User: I'd like to understand what makes a nanobody a stronger predicted binder for one particular surface. What is the chemical problem here?

Model: The surface mixes two demands. Acidic side chains crowd around a few oily and aromatic ones, so a binder must cover the greasy patches without stranding negative charge against negative charge. The target is a bacterial DUF433 domain-containing protein, DUF meaning "domain of unknown function". Everything said here about better or worse comes from a model's scoring of predicted structures, and no experiment has confirmed any of it.

User: Here are the sequences, each numbered sequentially from its first residue.
Target: MSGKSKVIRDPKILGGKPIIAGTRIPVRLILDHLAEGYMPEEIIFEYPVLTRADIKTAMRFASRAVAQIENGR
Starting nanobody: QVQLQESGGGLVQAGGSLRLSCAASGTDLSGHDMGWYRQAPGKQREWVAGISSDGSTAYADFVKGRFTISRDNAKNTVFLQMNSLKPEDTAVYYCNRPRRLGSPSEDPWGKGTQVTVSS

In silico complex, binder last:
């Protein structure tokens, strides 16, 4: 079972932008909602395909992206 | 033109209960998701609860089982039953359709209904 939340890129979906696997929801959509003060429960209410694990996954993806910038990547 | 009218607020002691109503005119609420929001003085409006067109519900974490959202499509009305009220729940309460980021709201906010919880 690959029920673990993860980020993927699929060229057929949004031109390969990072999305939550099993959905068409880009990571940036989740992060932008969080930045505007939406609660995880509110985001999931608006996008029921998402889980609380997906919200954490999106945040961790952003943290890793920042780490890459810090390391000159 | 869509209009939303909130009612049922008032002054209540901590631990008390209130039932809020949200009556809509100019639109049929059946087929639409609805939400309750609140705004305390000096704070941003925050989501409290949502109910989908099929009756599925969701709540902000701070509700912790104290509030129940419901709908009566025949009366074109949404309700919020608030139990075990705390002073922190003091706010003006509003209903509206959920607002996805980047989608302009087409529904104006109503005047809201004041809930004041004394300690």
């Amino acid at each position: 079972m690959s029920g673990k939340s993860k980020v993927i890129r699929d060229p057929k979906i949004l031109g390969g932008k990072p999305i939550i696997a099993g959905t068409r929801i880009p990571v940036r959509l989740i992060l932008d909602h969080l930045a505007e003060g939406y609660m995880p429960e509110e985001i999931i209410f608006e996008y029921p395909v998402l889980t609380r694990a997906d919200i954490k996954t999106a945040m961790r993806f952003a943290s890793r992206a920042v780490a890459q910038i810090e390391n000159g990547r | 033109q869509v209009q939303l009218q909130e009612s049922g607020g008032g002054l209540v002691q901590a631990g008390g209960s209130l039932r809020l109503s949200c009556a809509a005119s100019g639109t049929d609420l059946s087929g639409h998701d609805m939400g309750w929001y609140r705004q305390a003085p000096g704070k941003q409006r925050e989501w409290v609860a949502g109910i989908s067109s099929d009756g599925s519900t969701a709540y902000a974490d701070f509700v912790k089982g104290r509030f129940t959202i419901s709908r009566d499509n025949a009366k074109n009305t949404v309700f919020l039953q608030m139990n075990s009220l705390k002073p922190e729940d003091t706010a003006v309460y509003y209903c509206n359709r959920p607002r996805r980021l980047g989608s302009p709201s087409e529904d104006p906010w109503g005047k809201g209904t004041q809930v004041t919880v004394s300690s």
The starting design is the current lead. The first trial combines G50I in CDR2 with R100E and L101H in CDR3. What happens?

Model: In the lead, Gly50 only grazes the target's Phe45. Arg100 hydrogen-bonds through its side chain to the backbone of Glu46 and packs against Glu46 and Tyr47, while Leu101 packs on Asp32, His33 and Glu36. The trio is predicted to be strongly deleterious, and the lead stays. The model finds no trustworthy binding arrangement, so there are no new contacts to read. One likely factor is Glu100, which would set a negative charge near Glu46.

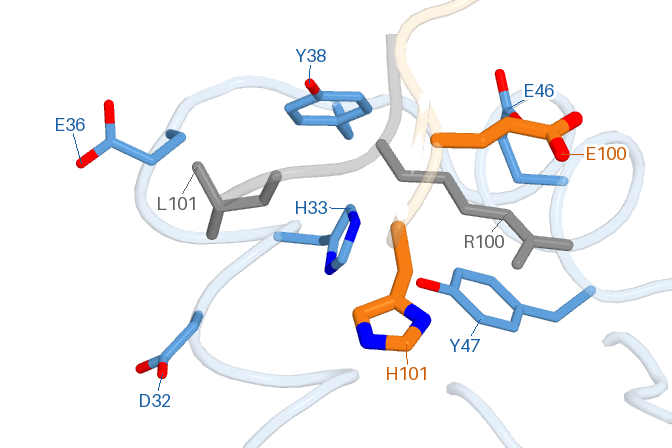
Close-up of R100E and L101H in the earlier design's pose, with old side chains gray, new ones orange, and target residues including Asp32, His33, Glu36 and Glu46 blue. Throughout, dashed lines are the polar contacts of just the one model drawn; a bond that most other predictions lack is treated as absent in the text.

User: What about R99G, R100Y and L101Q, all in CDR3?

Model: Arg99 gives a backbone hydrogen bond to the target's Tyr38; Arg100 and Leu101 have the contacts just described. Computed binding goes down sharply, and the lead is unchanged. Again the variant's placement is too uncertain to yield contacts. Gln101 is polar where leucine was oily, which may contribute, but the three mutations can't be separated.

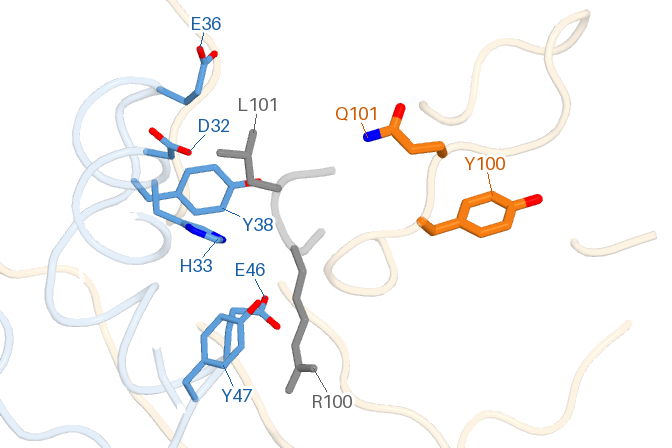
Close-up of R100Y and L101Q in the earlier design's pose, with target residues including Asp32, His33, Glu36 and Glu46.

User: Next, aromatics: R100F and L101W in CDR3, with D33N in CDR1 and S56Q in CDR2.

Model: Asp33 packs on the target's Phe45, and Ser56 just brushes it. Arg100 still holds Glu46, and Leu101 still covers Asp32, His33 and Glu36. By the model, this version is much less likely to bind than the lead, which is kept. No dependable contacts emerge. Phe100 carries no charge to offer Glu46, a plausible part of the loss.

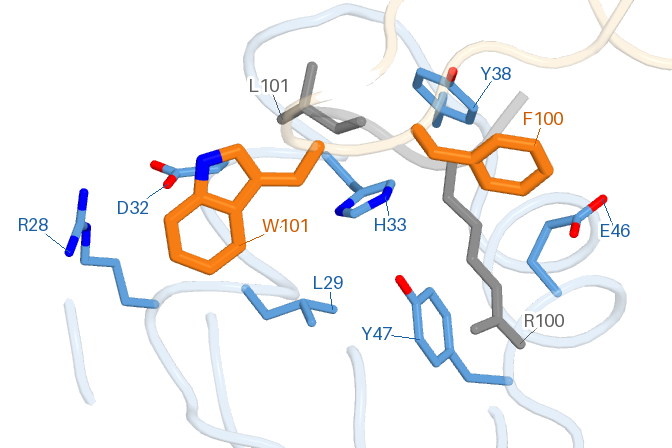
Close-up of R100F and L101W, with target residues including Asp32, His33, Tyr38 and Glu46.

User: And S52F and A58V in CDR2, together with R100M and L101H in CDR3?

Model: Ser52 lightly touches Phe45, and Ala58 packs on it. Arg100 and Leu101 are as before. The modelled interface deteriorates badly, so the lead stands, and the new side chains can't be assigned partners. Met100 is flexible and oily but uncharged, so it probably can't replace what arginine offers beside Glu46.

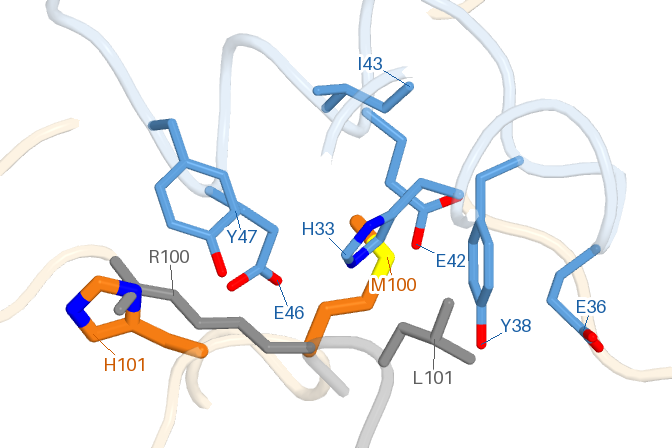
Close-up of R100M and L101H, with target residues including His33, Glu36, Glu42 and Glu46.

User: Then S52M and A58M in CDR2, with R100Y and L101N in CDR3?

Model: The same four positions change, so the same contacts are at stake: Phe45 for the CDR2 pair, Glu46 and Tyr47 for Arg100, and Asp32, His33 and Glu36 for Leu101. This is expected to be a far weaker binder than the lead, which remains. The predicted placement is again unreliable. Asn101 is smaller in its oily surface and more polar than leucine, which may cost packing.

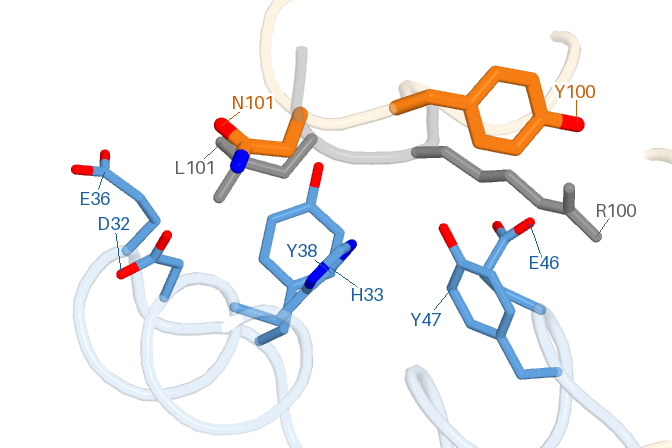
Close-up of R100Y and L101N in the earlier design's pose, with target residues including Asp32, His33, Glu36 and Glu46.

User: Suppose position 101 stays oily: L101I, with R99Y and R100E in CDR3 and S52A in CDR2.

Model: Leu101 packs on Asp32, His33 and Glu36, Arg99 holds Tyr38 through its backbone, Arg100 engages Glu46, and Ser52 grazes Phe45. The set is predicted to be highly deleterious; the lead survives. No new contacts can be trusted. Since isoleucine is nearly as oily as leucine, Glu100 near Glu46 looks a likelier culprit, though that is only an inference.

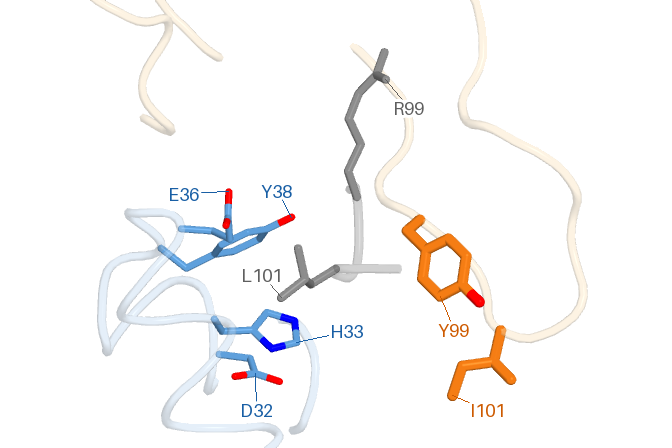
Close-up of R99Y and L101I in the earlier design's pose, with the target's Asp32, His33, Glu36 and Tyr38.

User: Now Arg100 and Leu101 are left alone: S52P in CDR2, with P98E and R99H in CDR3.

Model: Pro98 packs on the target's Phe45 and Glu46, Arg99 makes its backbone hydrogen bond to Tyr38, and Ser52 is at the edge of Phe45. Computed binding still falls a long way below the lead, with no clear binding arrangement. Glu98 would bring a negative charge to Glu46, so repulsion is a reasonable guess.

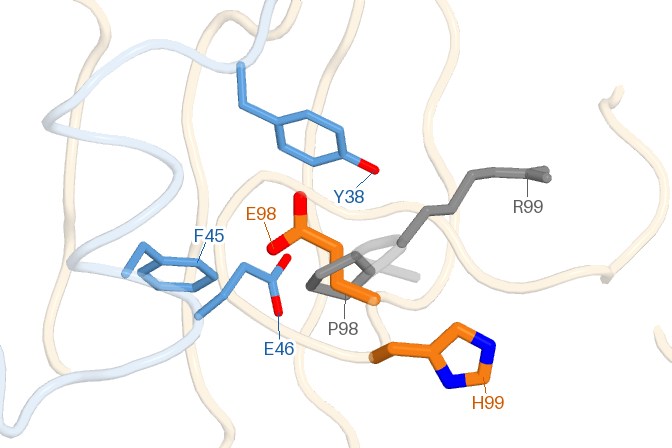
Close-up of P98E and R99H in the earlier design's pose, with the target's Tyr38, Phe45 and Glu46.

User: What do S52E in CDR2 and P98S, R100Y and L101Y in CDR3 do?

Model: Ser52 skims Phe45, Pro98 packs on Phe45 and Glu46, Arg100 bonds to Glu46, and Leu101 covers Asp32, His33 and Glu36. The model rates this as much less likely to bind, and the lead holds. It gives no usable contacts. Losing arginine's charge beside Glu46 may matter; Tyr101 can't be judged in this company.

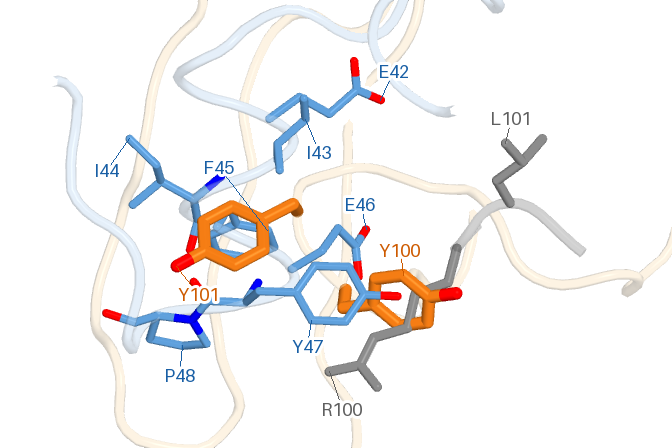
Close-up of R100Y and L101Y in the earlier design's pose, with target residues including Glu42, Phe45, Glu46 and Tyr47.

User: And a gentler swap at 99: R99K with R100Y in CDR3, plus I51G in CDR2?

Model: Ile51 barely meets Phe45, Arg99 bonds to Tyr38 through its backbone, and Arg100 works on Glu46 and Tyr47. Far weaker binding than the lead's is expected, and no contacts can be read with confidence. Lys99 keeps its positive charge, so the charge lost at 100 is the more obvious suspect, not a proven one.

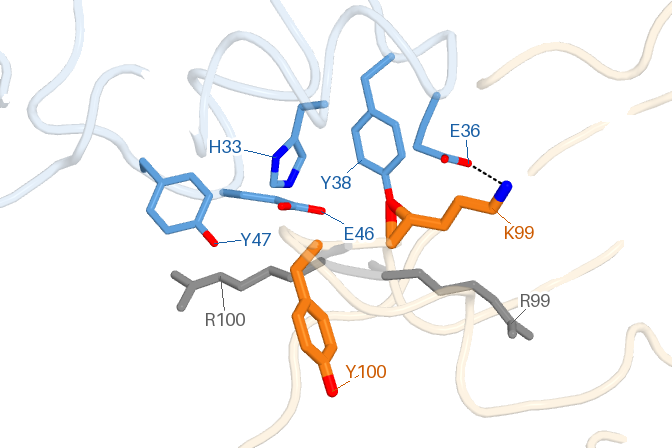
Close-up of R99K and R100Y, with target residues including His33, Glu36, Tyr38 and Glu46.

User: Next come S56R and A58G in CDR2, with P98V in CDR3.

Model: Ser56 only brushes Phe45, Ala58 packs on it, and Pro98 packs on Phe45 and Glu46. The combination is predicted to be beneficial, and it becomes the current lead. Arg56 now hydrogen-bonds through its side chain to the backbone of Phe45 and packs on Phe45 and Pro48. Val98 keeps both of proline's contacts, while Gly58 merely grazes Phe45. Elsewhere, the binder's Asp61 gains a backbone hydrogen bond to Glu41, packs on it, and forms a salt bridge with the target's Arg52. There are costs: Asp33 leaves Phe45, and Arg100 loses its packing on Glu46 and Tyr47. Arginine's length and polarity probably help at 56, but the three mutations share the credit.

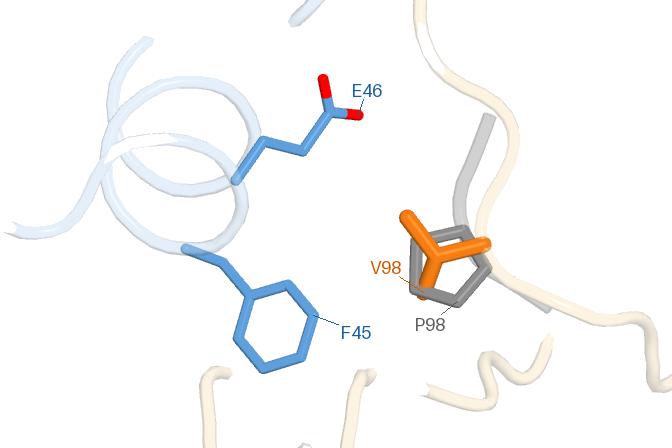
Close-up of P98V, with the target's Phe45 and Glu46.

User: From that lead, G50Y, I51M and R56F in CDR2, with R100V in CDR3?

Model: Gly50 and Ile51 touch Phe45 lightly, Arg56 has its new bond and packing, and Arg100 now only skirts Tyr38 and Glu46. The modelled interface deteriorates severely, so the lead is retained. No replacement contacts can be identified. Phe56 can pack but can't make arginine's side-chain hydrogen bond, which may be part of it.

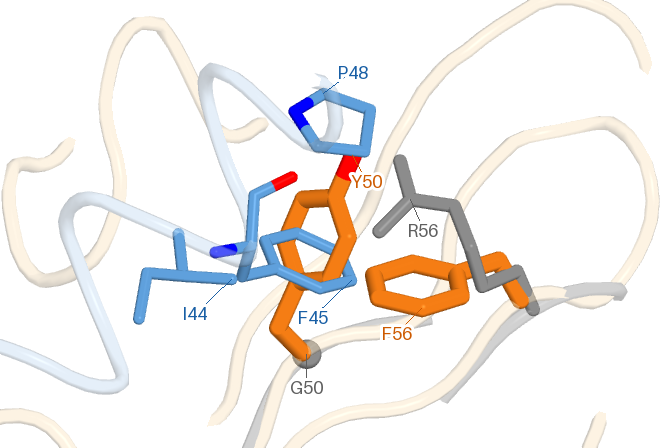
Close-up of G50Y and R56F in the earlier design's pose, with the target's Ile44, Phe45 and Pro48.

User: How about I51Y and G58D in CDR2, with R100I in CDR3?

Model: All three old residues have only slight contacts: Ile51 and Gly58 with Phe45, Arg100 with Tyr38 and Glu46. Even so, the change is predicted to be very harmful, and the lead stays put. The variant has no well-defined placement. Asp58 adds negative charge to a binder facing an acidic surface, a possible reason.

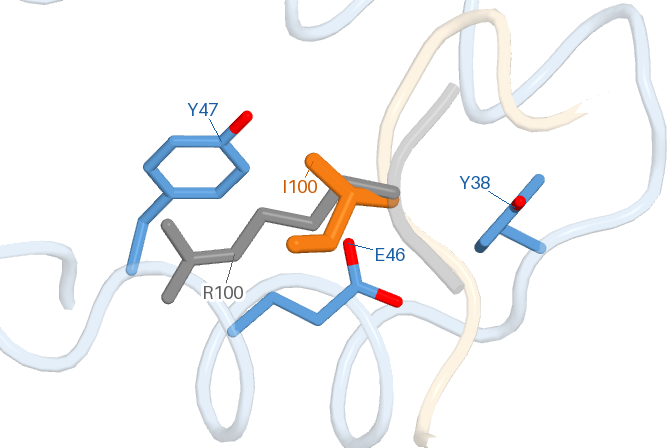
Close-up of R100I in the earlier design's pose, with the target's Tyr38, Glu46 and Tyr47.

User: Then G58N and Y59P in CDR2, with R99Y and L101K in CDR3. Lys101 would face acids.

Model: It would: Leu101 packs on Asp32, His33 and Glu36. Arg99 bonds to Tyr38 by its backbone, Gly58 grazes Phe45, and Tyr59 grazes Glu41. Yet computed binding drops steeply, leaving the lead in place, with no reliable contacts to show why. Opposite charge at 101 evidently doesn't rescue this set; the cause stays open.

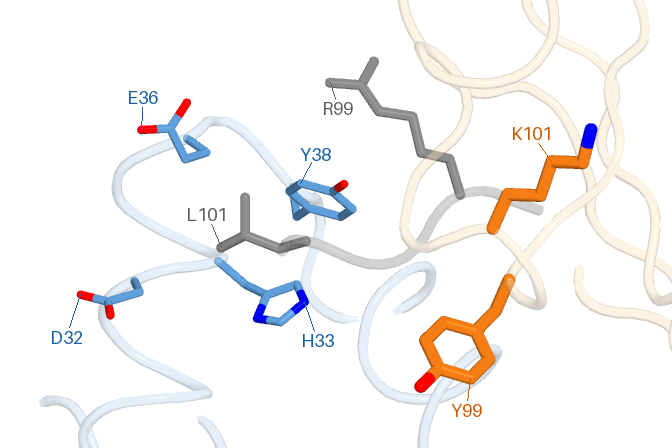
Close-up of R99Y and L101K in the earlier design's pose, with the target's Asp32, His33, Glu36 and Tyr38.

User: What if R56K and Y59H in CDR2 join R100Y and L101G in CDR3?

Model: Arg56 bonds to Phe45's backbone and packs on Phe45 and Pro48. Tyr59 and Arg100 contribute only light touches, and Leu101 still packs on Asp32, His33 and Glu36. A much weaker binder than the lead is expected, and its contacts can't be resolved. Lys56 keeps the charge, whereas Gly101 has no side chain to cover the surface, so lost packing there is one likely factor.

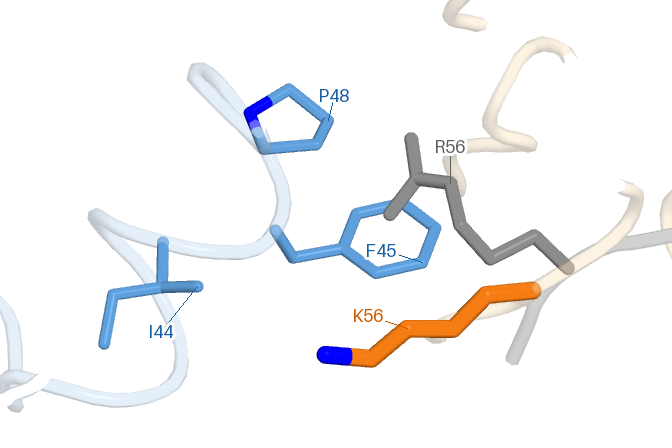
Close-up of R56K, with the target's Ile44, Phe45 and Pro48.

User: Now tyrosine returns at 101: L101Y and S105D in CDR3, D28T in CDR1, S52T in CDR2.

Model: Leu101 packs on Asp32, His33 and Glu36, and Ser52 grazes Phe45; Asp28 and Ser105 have no steady contact. By the model this version is more likely to bind, and it takes over as the current lead. Tyr101 keeps leucine's three partners and adds Tyr38, through both packing and a backbone hydrogen bond. Thr52 now packs on Phe45, and Arg99 packs on Tyr38, though Val98 loses Glu46. Tyrosine's larger aromatic surface likely helps, but no trial isolates it. Thr28 and Asp105 still touch nothing steadily.

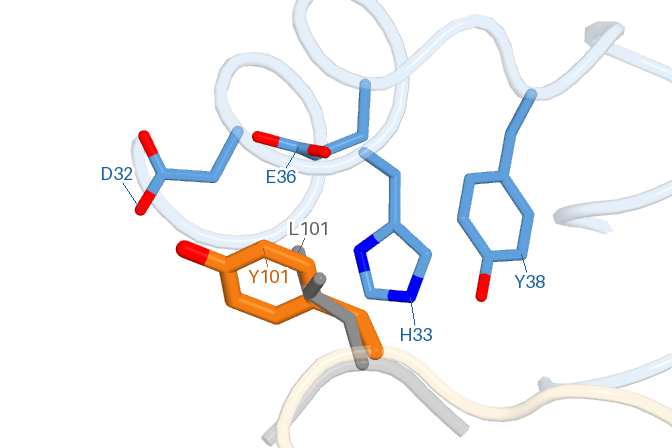
Close-up of L101Y, with the target's Asp32, His33, Glu36 and Tyr38.

User: And mutations away from the contacts: L29I and H32K in CDR1, E106L and D107L in CDR3?

Model: None of the four old residues steadily touches the target. Still, the modelled interface improves, and this becomes the current lead. The new residues make no steady contact either; the only gain is the framework's Phe62 packing on Met39. The contacts don't really explain the result. The swaps do make the binder less negative, which may suit an acidic target, but that is tentative.

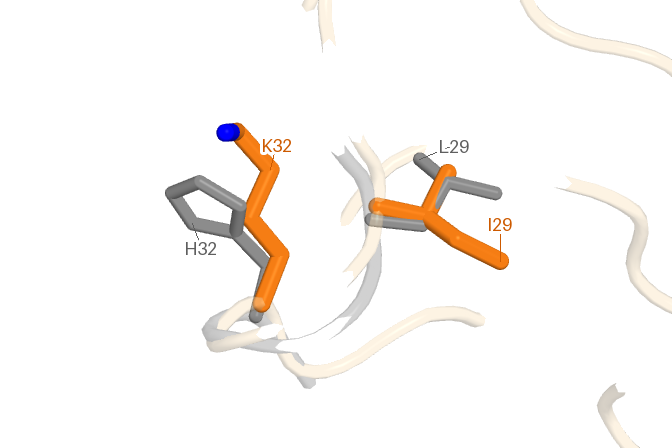
Close-up of L29I and H32K, with no target residue near enough to be drawn.

User: Next, G58D in CDR2 with R99H, R100S and Y101S in CDR3.

Model: In this lead, Arg99 packs on Tyr38 and forms a salt bridge with Glu42. Tyr101 covers Asp32, His33, Glu36 and Tyr38 and bonds to Tyr38 through its backbone. Gly58 and Arg100 touch only lightly. The set is predicted to be profoundly deleterious, and the lead is kept. No credible new contacts appear. Ser101 is far smaller than tyrosine, so lost packing probably contributes.

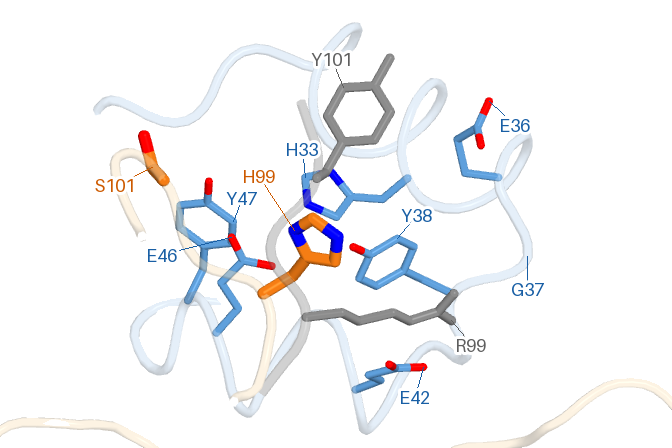
Close-up of R99H and Y101S in the earlier design's pose, with target residues including His33, Glu36, Tyr38 and Glu42.

User: So which design is best overall, and what does this target want?

Model: The best is the lead from the L29I, H32K, E106L and D107L trial. It is predicted to bind far better than the starting design, with moderate confidence in its modelled interface.
Final nanobody: QVQLQESGGGLVQAGGSLRLSCAASGTTISGKDMGWYRQAPGKQREWVAGITSDGRTGYADFVKGRFTISRDNAKNTVFLQMNSLKPEDTAVYYCNRVRRYGSPDLLPWGKGTQVTVSS

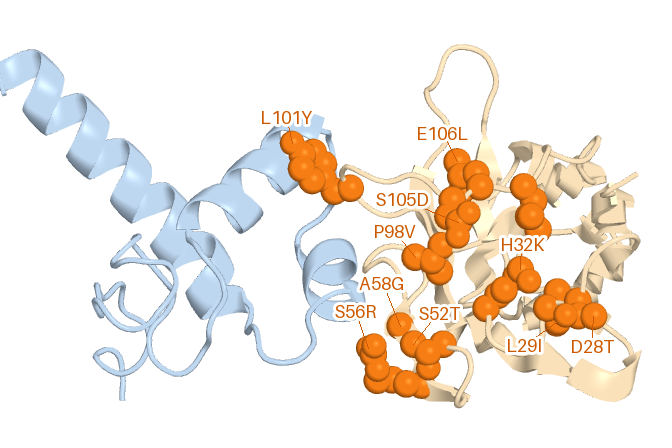
The whole final complex, with the target pale blue, the binder pale orange, and side chains that differ from the start as orange spheres.

User: And the lessons by position?

Model: The predictions favor an oily base with positive charge around it. In the framework, Trp47, Ala60 and Phe62 cover Met39, with Trp47 also on Phe45; none was ever mutated, so their importance is inferred from contacts alone. Asp61 is tolerated near Glu41, where it also pairs with Arg52.

In CDR2, position 56 favors arginine, which reaches Phe45's backbone; glutamine, phenylalanine and lysine appear only in losing sets. Threonine at 52 and glycine at 58 came in with improvements, while bulkier or acidic choices there did not. Changes at 50, 51 and 59 never accompanied a gain.

In CDR3, the predictions favor a small oily valine at 98, arginine at 99 to pair with Glu42, and a broad aromatic tyrosine at 101. Tyrosine also sat in one losing set, where Arg100 was replaced, so its neighbors may matter. Keeping Arg100 looks prudent: every set that replaced it lost, even though its final contacts are slight.

What to avoid is new negative charge facing the acidic patch, especially at 98 and 100, and small or polar side chains at 101. Because mutations were always tried in groups, these are leanings for each position, not proofs.